Target, a nuclear transport factor 2 family protein from Myxococcus: MSPFAATLLATWLTAAPTDDLEAIRARVADYTEGVKSGDAARLQRAFHTEAKLLHVEPDGRLDIRPSSDFIQSAVQAPVPESEASVLQVDLHGSAAIVKVAMRTRRWSFIDYLTLLKVEGQWTIVNKAYHRAPRTNEDQRGAGP

Starting nanobody (VHH): EVQLVESGGGLVQAGGSLRLSCVASGIIISDDAMAWYRQPPGNERDWVATINGDKLFYADSVKGRFTVSRDNAKNTLYLQMNSLEPEDTATYYCWDHWDQIWGQGTLVTVSS

The predicted pose of the binder on its target:
């Protein structure tokens, strides 16, 4: 009688951080690709309805924009030439910060996306960002 | 530096017309998606109209009454507002999608 027939098939669901990383990257891609194509459904999946987009104007004033306004304008004005790269993902439990570099014709953006796992779904609840003019190194094929 | 400067606001009777202008400096807006927003007193900023190339978009509340346009030679965005209603009373803002900047706003007051 072989004692090896009792193979323990304890499937460990310890891959939750990996599953979370994949879900977070998918949600961020919904944002970046949604901007590129003007895809409302992707952008609505990416952002929580209460999410805000925030940055500081040159005069030091805080500018706050609801995600609904952002999504509407992104759908009306797709940016197919935009390029985006995920630079960092900092995940802990049900919260994450994702740093994204995004470039358009004229500007480079650094986004700090705050994500929460709300009712089992990762969603962007906040975007704080910085805008800078593109440098010569960033302006490949964009004219002088 | 990039600036958007709105003008043309003022007091107008209900049923009247007004033309707003947004002059851009530091950028050329001919290729940009441009929009008008408004903020009624004590309320959040609401989208009004967008122009992107040949595409025009309007909020339901202003369709048929407002027309967005631009004059590339003057680097200026316009909002023609007809059949004004008291509910159109707000500070009107110009928005450039590509540069993600606001103008300073121009006040429109529609009296009944």
């Amino acid at each position: 009688m072989s004692p090896f027939a009792a193979t323990l098939l304890a499937t460990w669901l310890t891959a939750a951080p990996t599953d979370d990383l994949e879900a977070i990257r998918a949600r961020v891609a919904d944002y970046t690709e949604g901007v590129k194509s003007g895809d409302a459904a992707r952008l609505q999946r990416a952002f929580h309805t209460e999410a805000k987009l925030l940055h500081v104007e040159p005069d030091g004033r805080l500018d706050i924009r609801p995600s609904s306004d952002f999504i509407q304008s992104a759908v009306q004005a797709p940016v197919p030439e935009s390029e985006a790269s995920v630079l960092q993902v900092d995940l802990h439990g049900s919260a994450a910060i994702v740093k994204v570099a995004m470039r358009t014709r004229r500007w480079s953006f650094i986004d700090y996306l705050t994500l929460l796992k709300v009712e089992g779904q990762w969603t962007i609840v906040n975007k704080a960002y910085h805008r800078a003019p593109r440098t010569n190194e960033d302006q490949r094929g964009a004219g002088p | 530096e990039v600036q958007l400067v709105e003008s043309g606001g003022g007091l107008v009777q209900a049923g009247g017309s007004l033309r707003l202008s947004c002059v851009a400096s530091g950028i050329i807006i001919s290729d940009d998606a441009m929009a008008w927003y408004r903020q009624p007193p004590g309320n959040e900023r609401d989208w009004v109209a967008t122009i992107n190339g040949d595409k025009l978009f309007y909020a339901d509340s202003v369709k048929g009454r407002f027309t967005v346009s631009r004059d590339n030679a003057k680097n200026t965005l316009y909002l023609q507002m007809n059949s004004l209603e008291p509910e159109d009373t707000a500070t009107y803002y110009c928005w450039d999608h590509w540069d993600q900047i606001w103008g300073q706003g121009t006040l429109v007051t529609v009296s009944s």

The site comprised a helix carrying target Gln72, Ser73 and Gln76, the loop that follows it from Ala77, and a basic patch at Arg105 and Arg106. Target Gln76 was the focus of the nanobody's CDR2: Thr50 hydrogen-bonded to it, Asn52 bonded to its backbone, and Phe57 lay against it, as did framework Trp47. Binder Ala33 in CDR1 and His97 in CDR3 met target Ala77. Further along CDR3, Trp98 rested on target Val79, Glu81 and Arg105, and Asp99 formed a salt bridge with target Arg106.

All structures and effects on binding here were computed, and none was measured. Numbering is sequential along each chain and follows no antibody scheme. Each design was made by mutating the best nanobody so far, called the reference, and was compared with it.

## Design 1: Ile28Thr

Ile28Thr, in CDR1, increased predicted affinity. Neither the isoleucine nor the smaller, more polar threonine made a lasting contact with the target, so the contacts do not explain the gain. Thr28 was carried forward in the new reference.

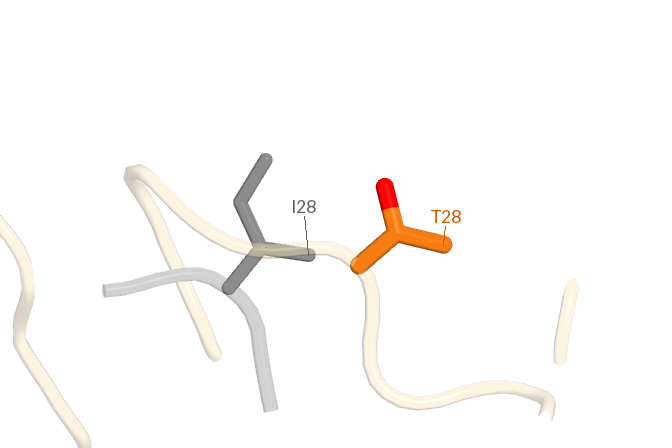
Ile28Thr, with the old side chain in gray and the new one in orange; target residues, blue in the close-ups, are too distant to appear here. Here and below, any dashes link polar atoms that lie close in one sampled model; the discussion ignores those that don't recur across predictions.

## Design 2: Asp99Asn

Asp99Asn, in CDR3, was predicted to impair binding. In the reference, Asp99 formed salt bridges with target Arg105 and Arg106 and a backbone hydrogen bond to target Trp107. Asparagine, similar in size but uncharged, only grazed Arg106 and Trp107. Binder Asp32 also lost its salt bridge to target Arg105, and binder His97 came away from target Ser73. The negative charge probably helped hold the loop against the basic patch, and Asp99 was retained.

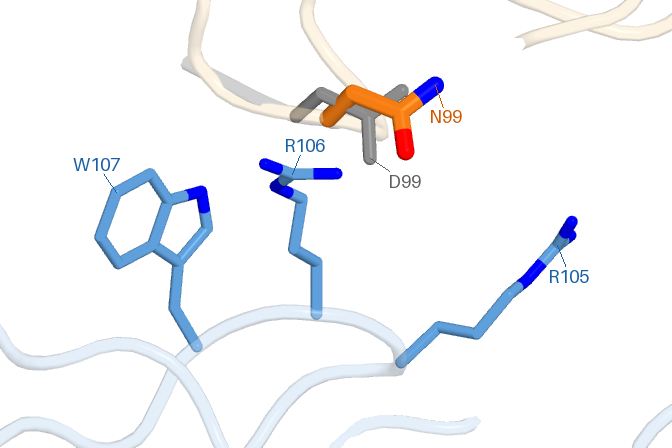
Asp99Asn beside target Arg105, Arg106 and Trp107.

## Design 3: Asp32His/Trp98Asp/Gln100Tyr

With Asp32His/Trp98Asp/Gln100Tyr, computed binding went up sharply. In CDR1, His32 gave up the aspartate's salt bridge to target Arg105 and only brushed Arg106. In CDR3, Trp98 had lain against target Pro80, Glu81 and Arg105, whereas Asp98 made a backbone hydrogen bond to target Trp107. Binder Asp99 lost its own backbone bond to that residue, and His97 lost its contact with target Ser73.

Binder Gln100 had touched Trp107 and Phe109 on the target's strands and hydrogen-bonded to Arg131. Tyr100 dropped the hydrogen bonds and packed against all of these side chains. An aromatic ring suits a surface made of other rings and a flat guanidinium group, so it plausibly contributed, although this design alone could not apportion the credit. All three mutations entered the reference.

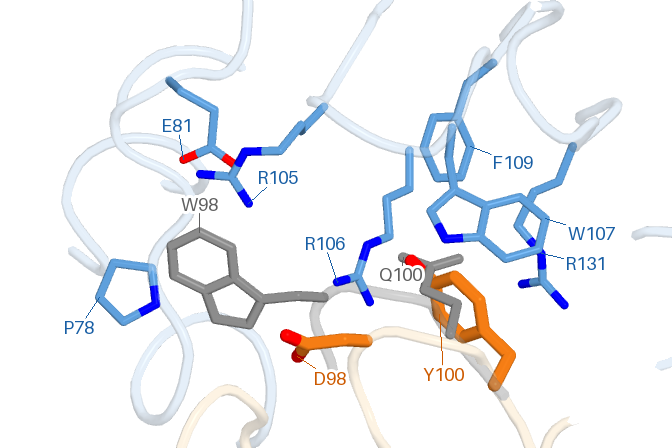
Gln100Tyr and Trp98Asp among target residues including Arg105, Arg106, Trp107, Phe109 and Arg131.

## Design 4: His32Trp/Asn52Tyr/His97Thr

His32Trp/Asn52Tyr/His97Thr, with a mutation in each CDR, ranked far lower than the reference and was dropped. Beforehand, His32 had been at the edge of target Arg106, Asn52 had bonded to the backbone of target Gln76, and His97 had rested on target Ala77. The variant could not be placed reliably on the target, so its contacts are unknown. A bulky tyrosine may have disrupted the short polar link at 52, but either of the other mutations could have been responsible.

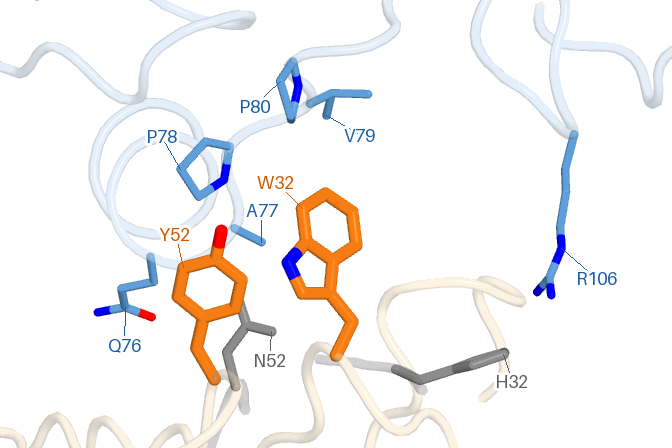
His32Trp and Asn52Tyr laid onto the reference pose, with target Gln76 through Pro80 and Arg106.

## Design 5: Asp98Phe

Asp98Phe left predicted affinity essentially unchanged. Phe98 kept the backbone hydrogen bond to target Trp107 and added contact with target Ala77, while binder His97 regained target Ser73. The extra packing brought no clear benefit. Since a small acid and a large hydrophobe served about equally well, the backbone bond may have mattered more than either side chain. The reference kept Asp98.

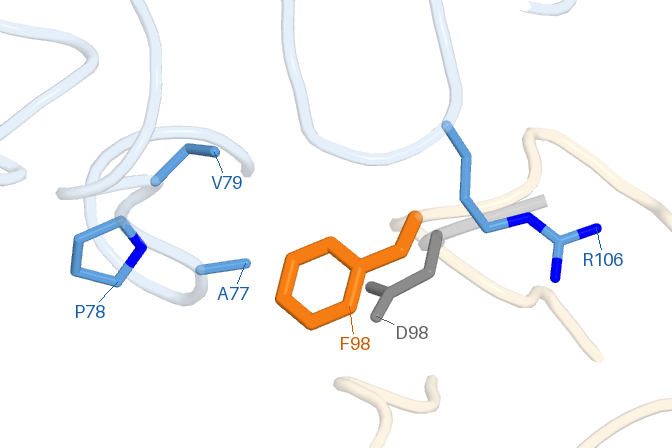
Asp98Phe with target Ala77, Pro78, Val79 and Arg106.

## Design 6: His32Tyr

The predicted effect of His32Tyr was negative. Where histidine had hardly reached target Arg106, tyrosine lay against it and hydrogen-bonded to it. CDR3 changed too: His97 picked up target Ser73, and Asp99 gained a hydrogen bond and packing with target Trp107, but Tyr100 lost its contact with Trp107. That lost aromatic packing may have outweighed the additions, a reminder that new contacts can come at a cost elsewhere. His32 stayed.

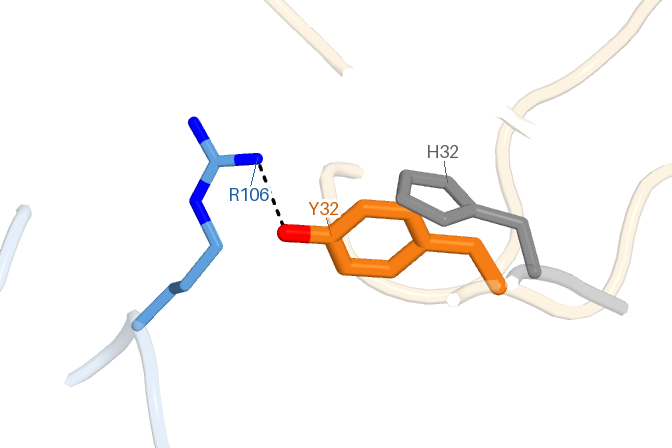
His32Tyr next to target Arg106.

## Design 7: Ala33Val

Ala33Val, in CDR1, ranked about level with the reference. Valine turned a glancing contact with target Ala77 into proper packing. There was apparently room for its extra methyl groups but little to gain from filling that space, and Ala33 was kept.

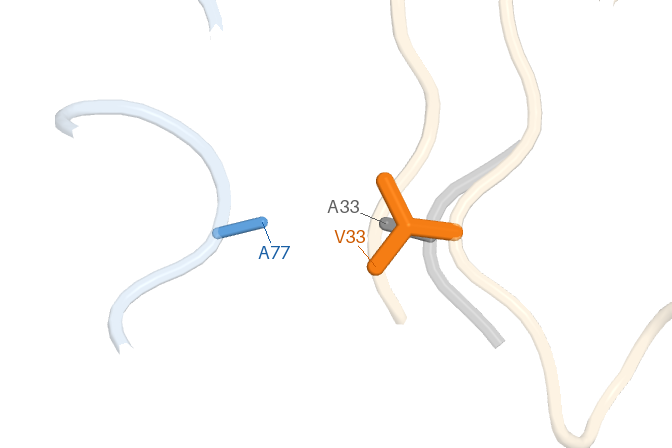
Ala33Val next to target Ala77.

## Design 8: His32Leu/Asn52Glu/Phe57Arg

Predicted affinity decreased steeply with His32Leu/Asn52Glu/Phe57Arg. No dependable pose emerged, leaving only the old contacts to reason from. Leucine put a hydrophobe at a position close to target Arg106. The CDR2 mutations put charges where Asn52 had bonded to the backbone of target Gln76 and Phe57 had packed against that residue. Disturbing the neutral surroundings of Gln76 is a plausible cause, though the three effects could not be separated. None was carried forward.

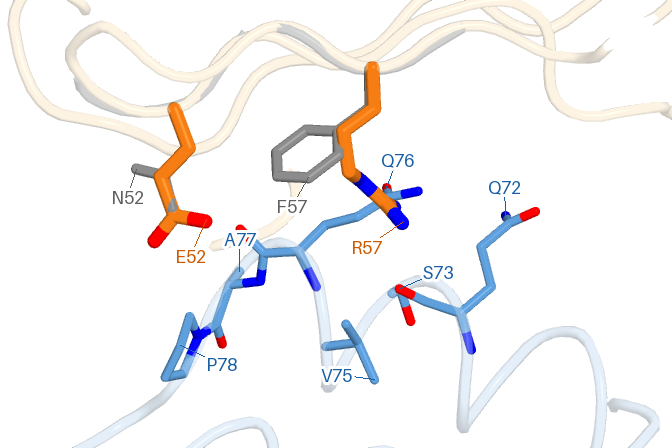
Phe57Arg and Asn52Glu laid onto the reference pose, with target Gln72, Ser73 and Val75 through Pro78.

## Design 9: Asp98Lys

Asp98Lys was predicted to impair binding severely. Asp98 had made a backbone hydrogen bond to target Trp107, and with lysine the complex could not be modelled with confidence. Loss of the acid is an unlikely explanation, because phenylalanine had been tolerated here. More probably, a positive charge was unwelcome so near target Arg105 and Arg106. The reference was unchanged.

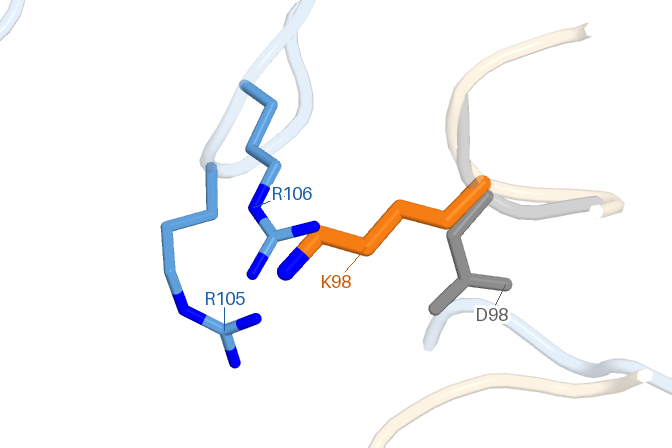
Asp98Lys laid onto the reference pose, near target Arg105 and Arg106.

## Design 10: Asp98Phe/Asp99Asn

For Asp98Phe/Asp99Asn, computed binding went down by a wide margin, and the pair was discarded. The aspartates had supplied the backbone bond to target Trp107 and the salt bridge to target Arg106, and without them the nanobody's placement was uncertain. Asp98Phe alone had been neutral, which points to Asp99Asn or to the combination. With histidine at 32, no acid remained at binder positions 32, 98 or 99, probably leaving Arg106 without a countercharge.

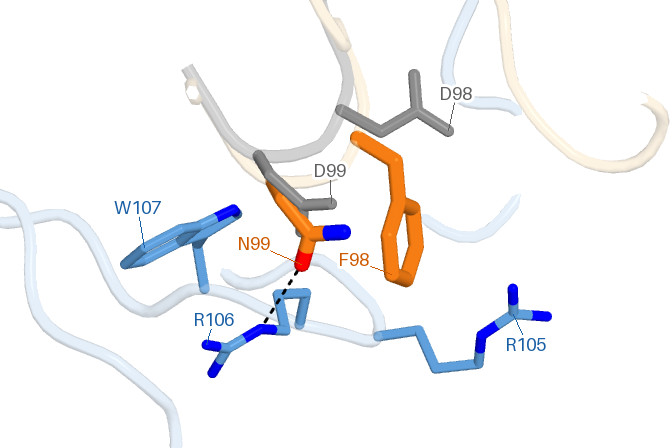
Asp98Phe/Asp99Asn with target Arg105, Arg106 and Trp107.

## Design 11: Thr50Met/Asn52Glu/Phe57Ile

Thr50Met/Asn52Glu/Phe57Ile, all in CDR2, had a strongly negative predicted effect. Each original residue had contacted target Gln76, and the variant gave no trustworthy pose. Methionine lacks the hydroxyl of threonine, glutamate cannot donate a hydrogen bond as asparagine can, and isoleucine replaces a flat ring with a branched chain. Any of these could have spoiled the fit around Gln76, and CDR2 stayed as it was.

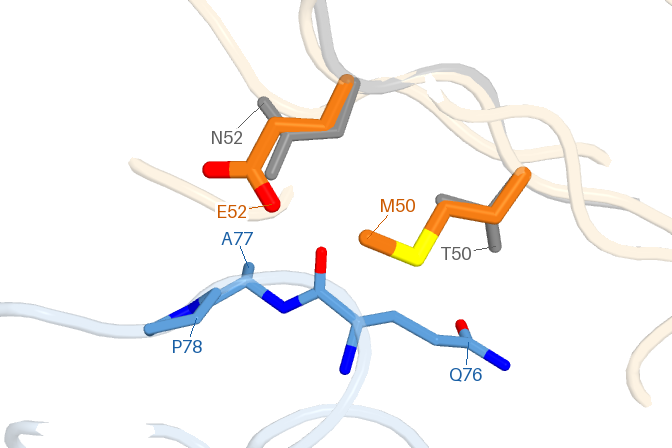
Asn52Glu and Thr50Met laid onto the reference pose, with target Gln76, Ala77 and Pro78.

## Design 12: Asn52Asp/Asp99Leu

Asn52Asp/Asp99Leu ranked much lower and was not kept. Its contacts could not be established, but both mutations altered polar links. Aspartate preserves the shape of Asn52 while removing the amide that probably donated the hydrogen bond to the backbone of target Gln76. Leucine cannot replace the salt bridge from Asp99 to target Arg106. Either change might have been enough.

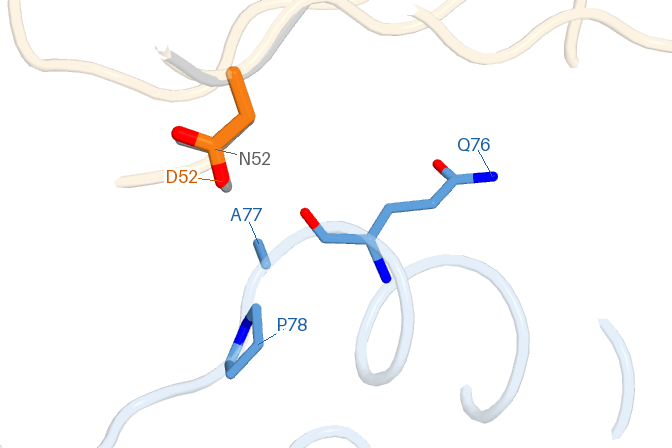
Asn52Asp laid onto the reference pose, beside target Gln76, Ala77 and Pro78.

## Design 13: Phe57Arg

On its own, Phe57Arg greatly decreased predicted affinity. The phenyl ring had lain against target Gln76, and with arginine no convincing binding mode was found. A flexible, charged side chain is presumably a poor substitute for that rigid, nonpolar face. This mutation could therefore have sufficed for the loss in design 8, although that does not clear its companions there. Phe57 was retained.

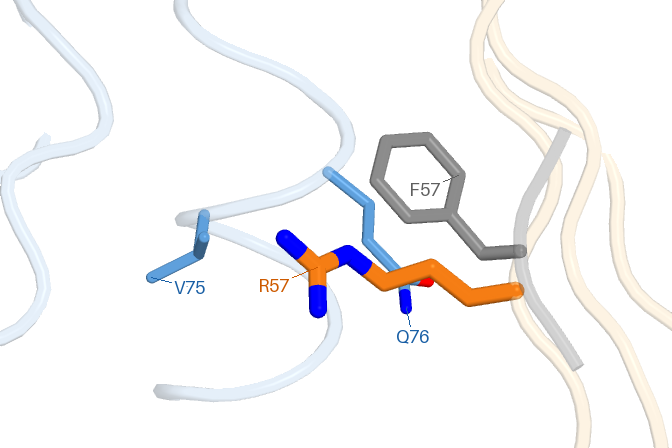
Phe57Arg with target Val75 and Gln76.

## Design 14: Trp95Met/Tyr100Phe

Trp95Met/Tyr100Phe, both in CDR3, sent computed binding far down. Trp95 had lightly touched target Arg65, and methionine made no persistent contact. Phe100 still packed against target Phe109 and Arg131 but no longer against Trp107. The tyrosine hydroxyl may help seat the ring, or Trp95 may support the shape of the loop, and the paired change could not distinguish these possibilities. Neither mutation was adopted.

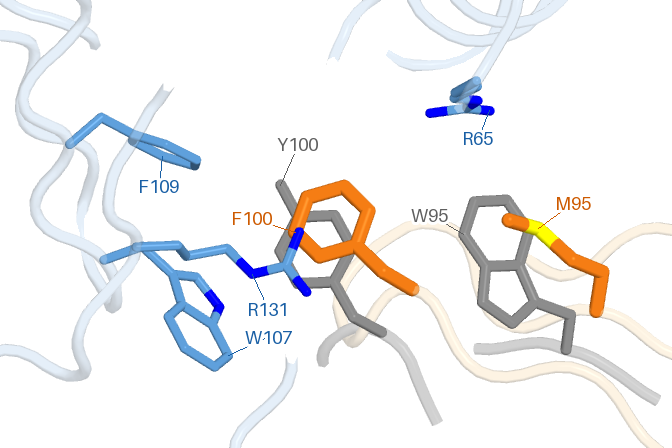
Tyr100Phe and Trp95Met with target Arg65, Trp107, Phe109 and Arg131.

## Design 15: Ala33Leu

The predicted effect of Ala33Leu was large and negative. Alanine had just reached target Ala77, and the leucine variant had no well-defined position on the target. Given that valine had been tolerated, a size limit seems likely, with the longer leucine crowding the target or neighboring binder residues. Ala33 remained.

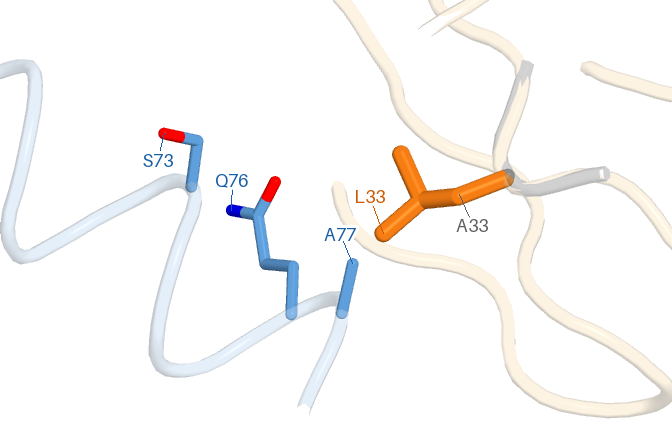
Ala33Leu laid onto the reference pose, with target Ser73, Gln76 and Ala77.

## Design 16: His32Glu/Asp99Asn

His32Glu/Asp99Asn was predicted to improve binding and became the reference. His32 had only skimmed target Arg106, whereas Glu32 formed a salt bridge with it. Asn99 gave up the aspartate's salt bridge but hydrogen-bonded to the same arginine, so the charge pairing moved from CDR3 to CDR1 and both loops engaged it.

Asp99Asn had fared poorly in designs 2 and 10, and the likely difference here was that another acid took over its role. Design 2 did have aspartate at 32, but that shorter side chain, alongside a different CDR3, had not compensated. Glu32 was not tested alone, so the gain belongs to the pair.

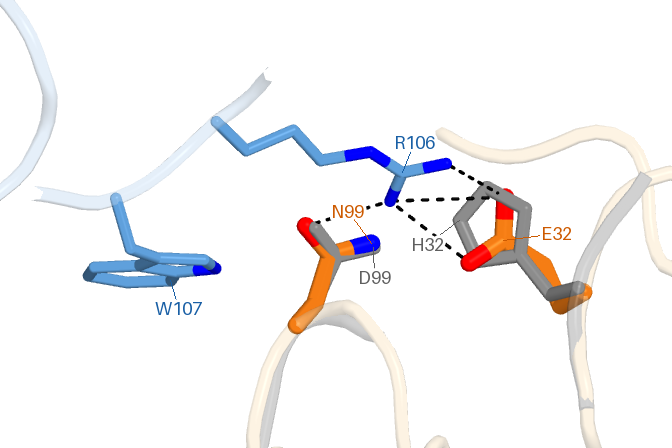
Asp99Asn and His32Glu with target Arg106 and Trp107.

## Design 17: Tyr100Gln

Tyr100Gln, which restored the starting residue, ranked far lower. Glutamine still touched target Trp107 and Arg131 and added a backbone hydrogen bond to the latter, but contact with target Phe109 was lost. Binder Asp98 gained a salt bridge to target Arg106 and Asn99 packed against it, without making up the difference. This single mutation isolated the value of Tyr100, which probably lay in a ring broad enough to span target Trp107, Phe109 and Arg131. The tyrosine was kept.

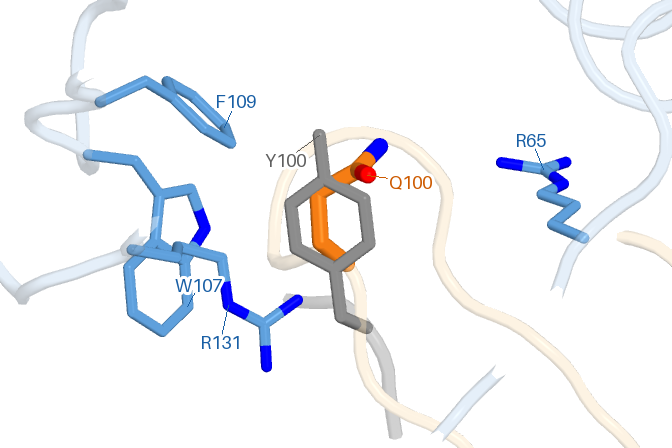
Tyr100Gln with target Arg65, Trp107, Phe109 and Arg131.

## Design 18: Phe57Tyr/His97Thr/Tyr100Leu

Phe57Tyr/His97Thr/Tyr100Leu produced a large decrease in predicted affinity. In the reference, Phe57 lay on target Gln76, His97 grazed target Ser73, and Tyr100 covered target Trp107, Phe109 and Arg131. The variant's pose was too uncertain to read. Losing the ring at 100 would fit design 17, but the added hydroxyl at 57 and the smaller residue at 97 may also have contributed. The reference stood.

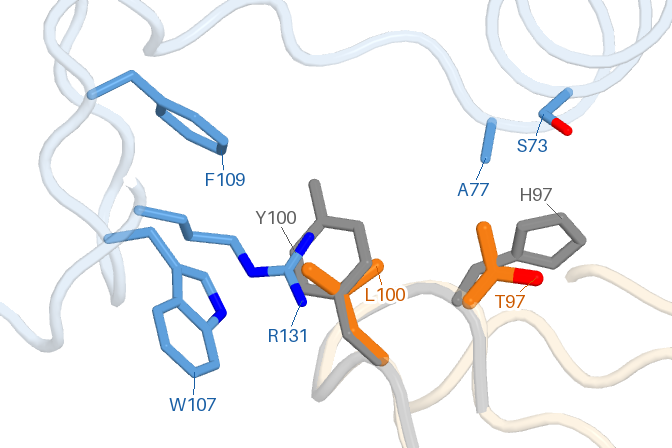
Tyr100Leu and His97Thr laid onto the reference pose, with target Ser73, Ala77, Trp107, Phe109 and Arg131.

## The resulting nanobody

The best overall was design 16: EVQLVESGGGLVQAGGSLRLSCVASGITISDEAMAWYRQPPGNERDWVATINGDKLFYADSVKGRFTVSRDNAKNTLYLQMNSLEPEDTATYYCWDHDNYIWGQGTLVTVSS

It differed from the start by Ile28Thr/Asp32Glu/Trp98Asp/Asp99Asn/Gln100Tyr and ranked far higher, with a confidently predicted interface. Alongside the CDR contacts, framework Tyr37 hydrogen-bonded to target Asp69, and framework Trp47 lay against target Gln72 and Gln76.

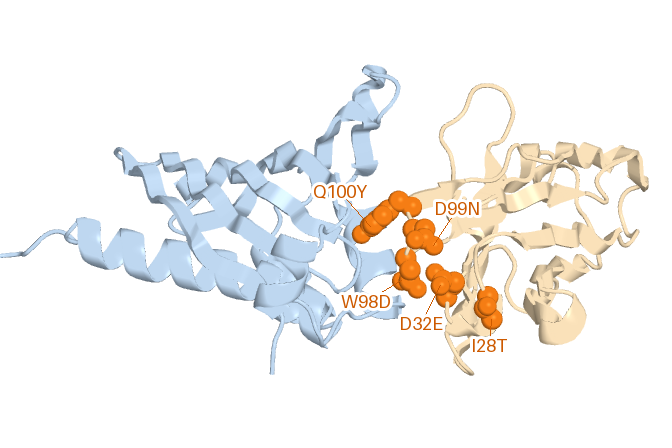
The whole final complex, with the target in pale blue, the nanobody in pale orange and the side chains that differ from the start as orange spheres.

## What this target wants from a binder

The predictions favor a binder that holds three parts of the site. Around target Gln76, they favor the original neutral set: small hydrogen-bonding residues at binder Thr50 and Asn52, and aromatic faces at Trp47 and Phe57. Every design that altered CDR2 ranked far lower, though only Phe57 was mutated alone and Trp47 was never varied. Over target Trp107, Phe109 and Arg131, they favor tyrosine at binder position 100. At target Arg106, they favor an acidic partner, best supplied here by binder Glu32 with a hydrogen bond from Asn99.

Binder position 98 kept its backbone bond to target Trp107 with either aspartate or phenylalanine, and position 33 accepted alanine or valine. Thr28 was favored for no visible structural reason. The predictions argue against a positive charge at 57 or 98, a residue as large as leucine at 33, tyrosine at 32, trading the ring at 100 for polar contacts, and removing the acid at 99 unless another is placed to pair with target Arg106.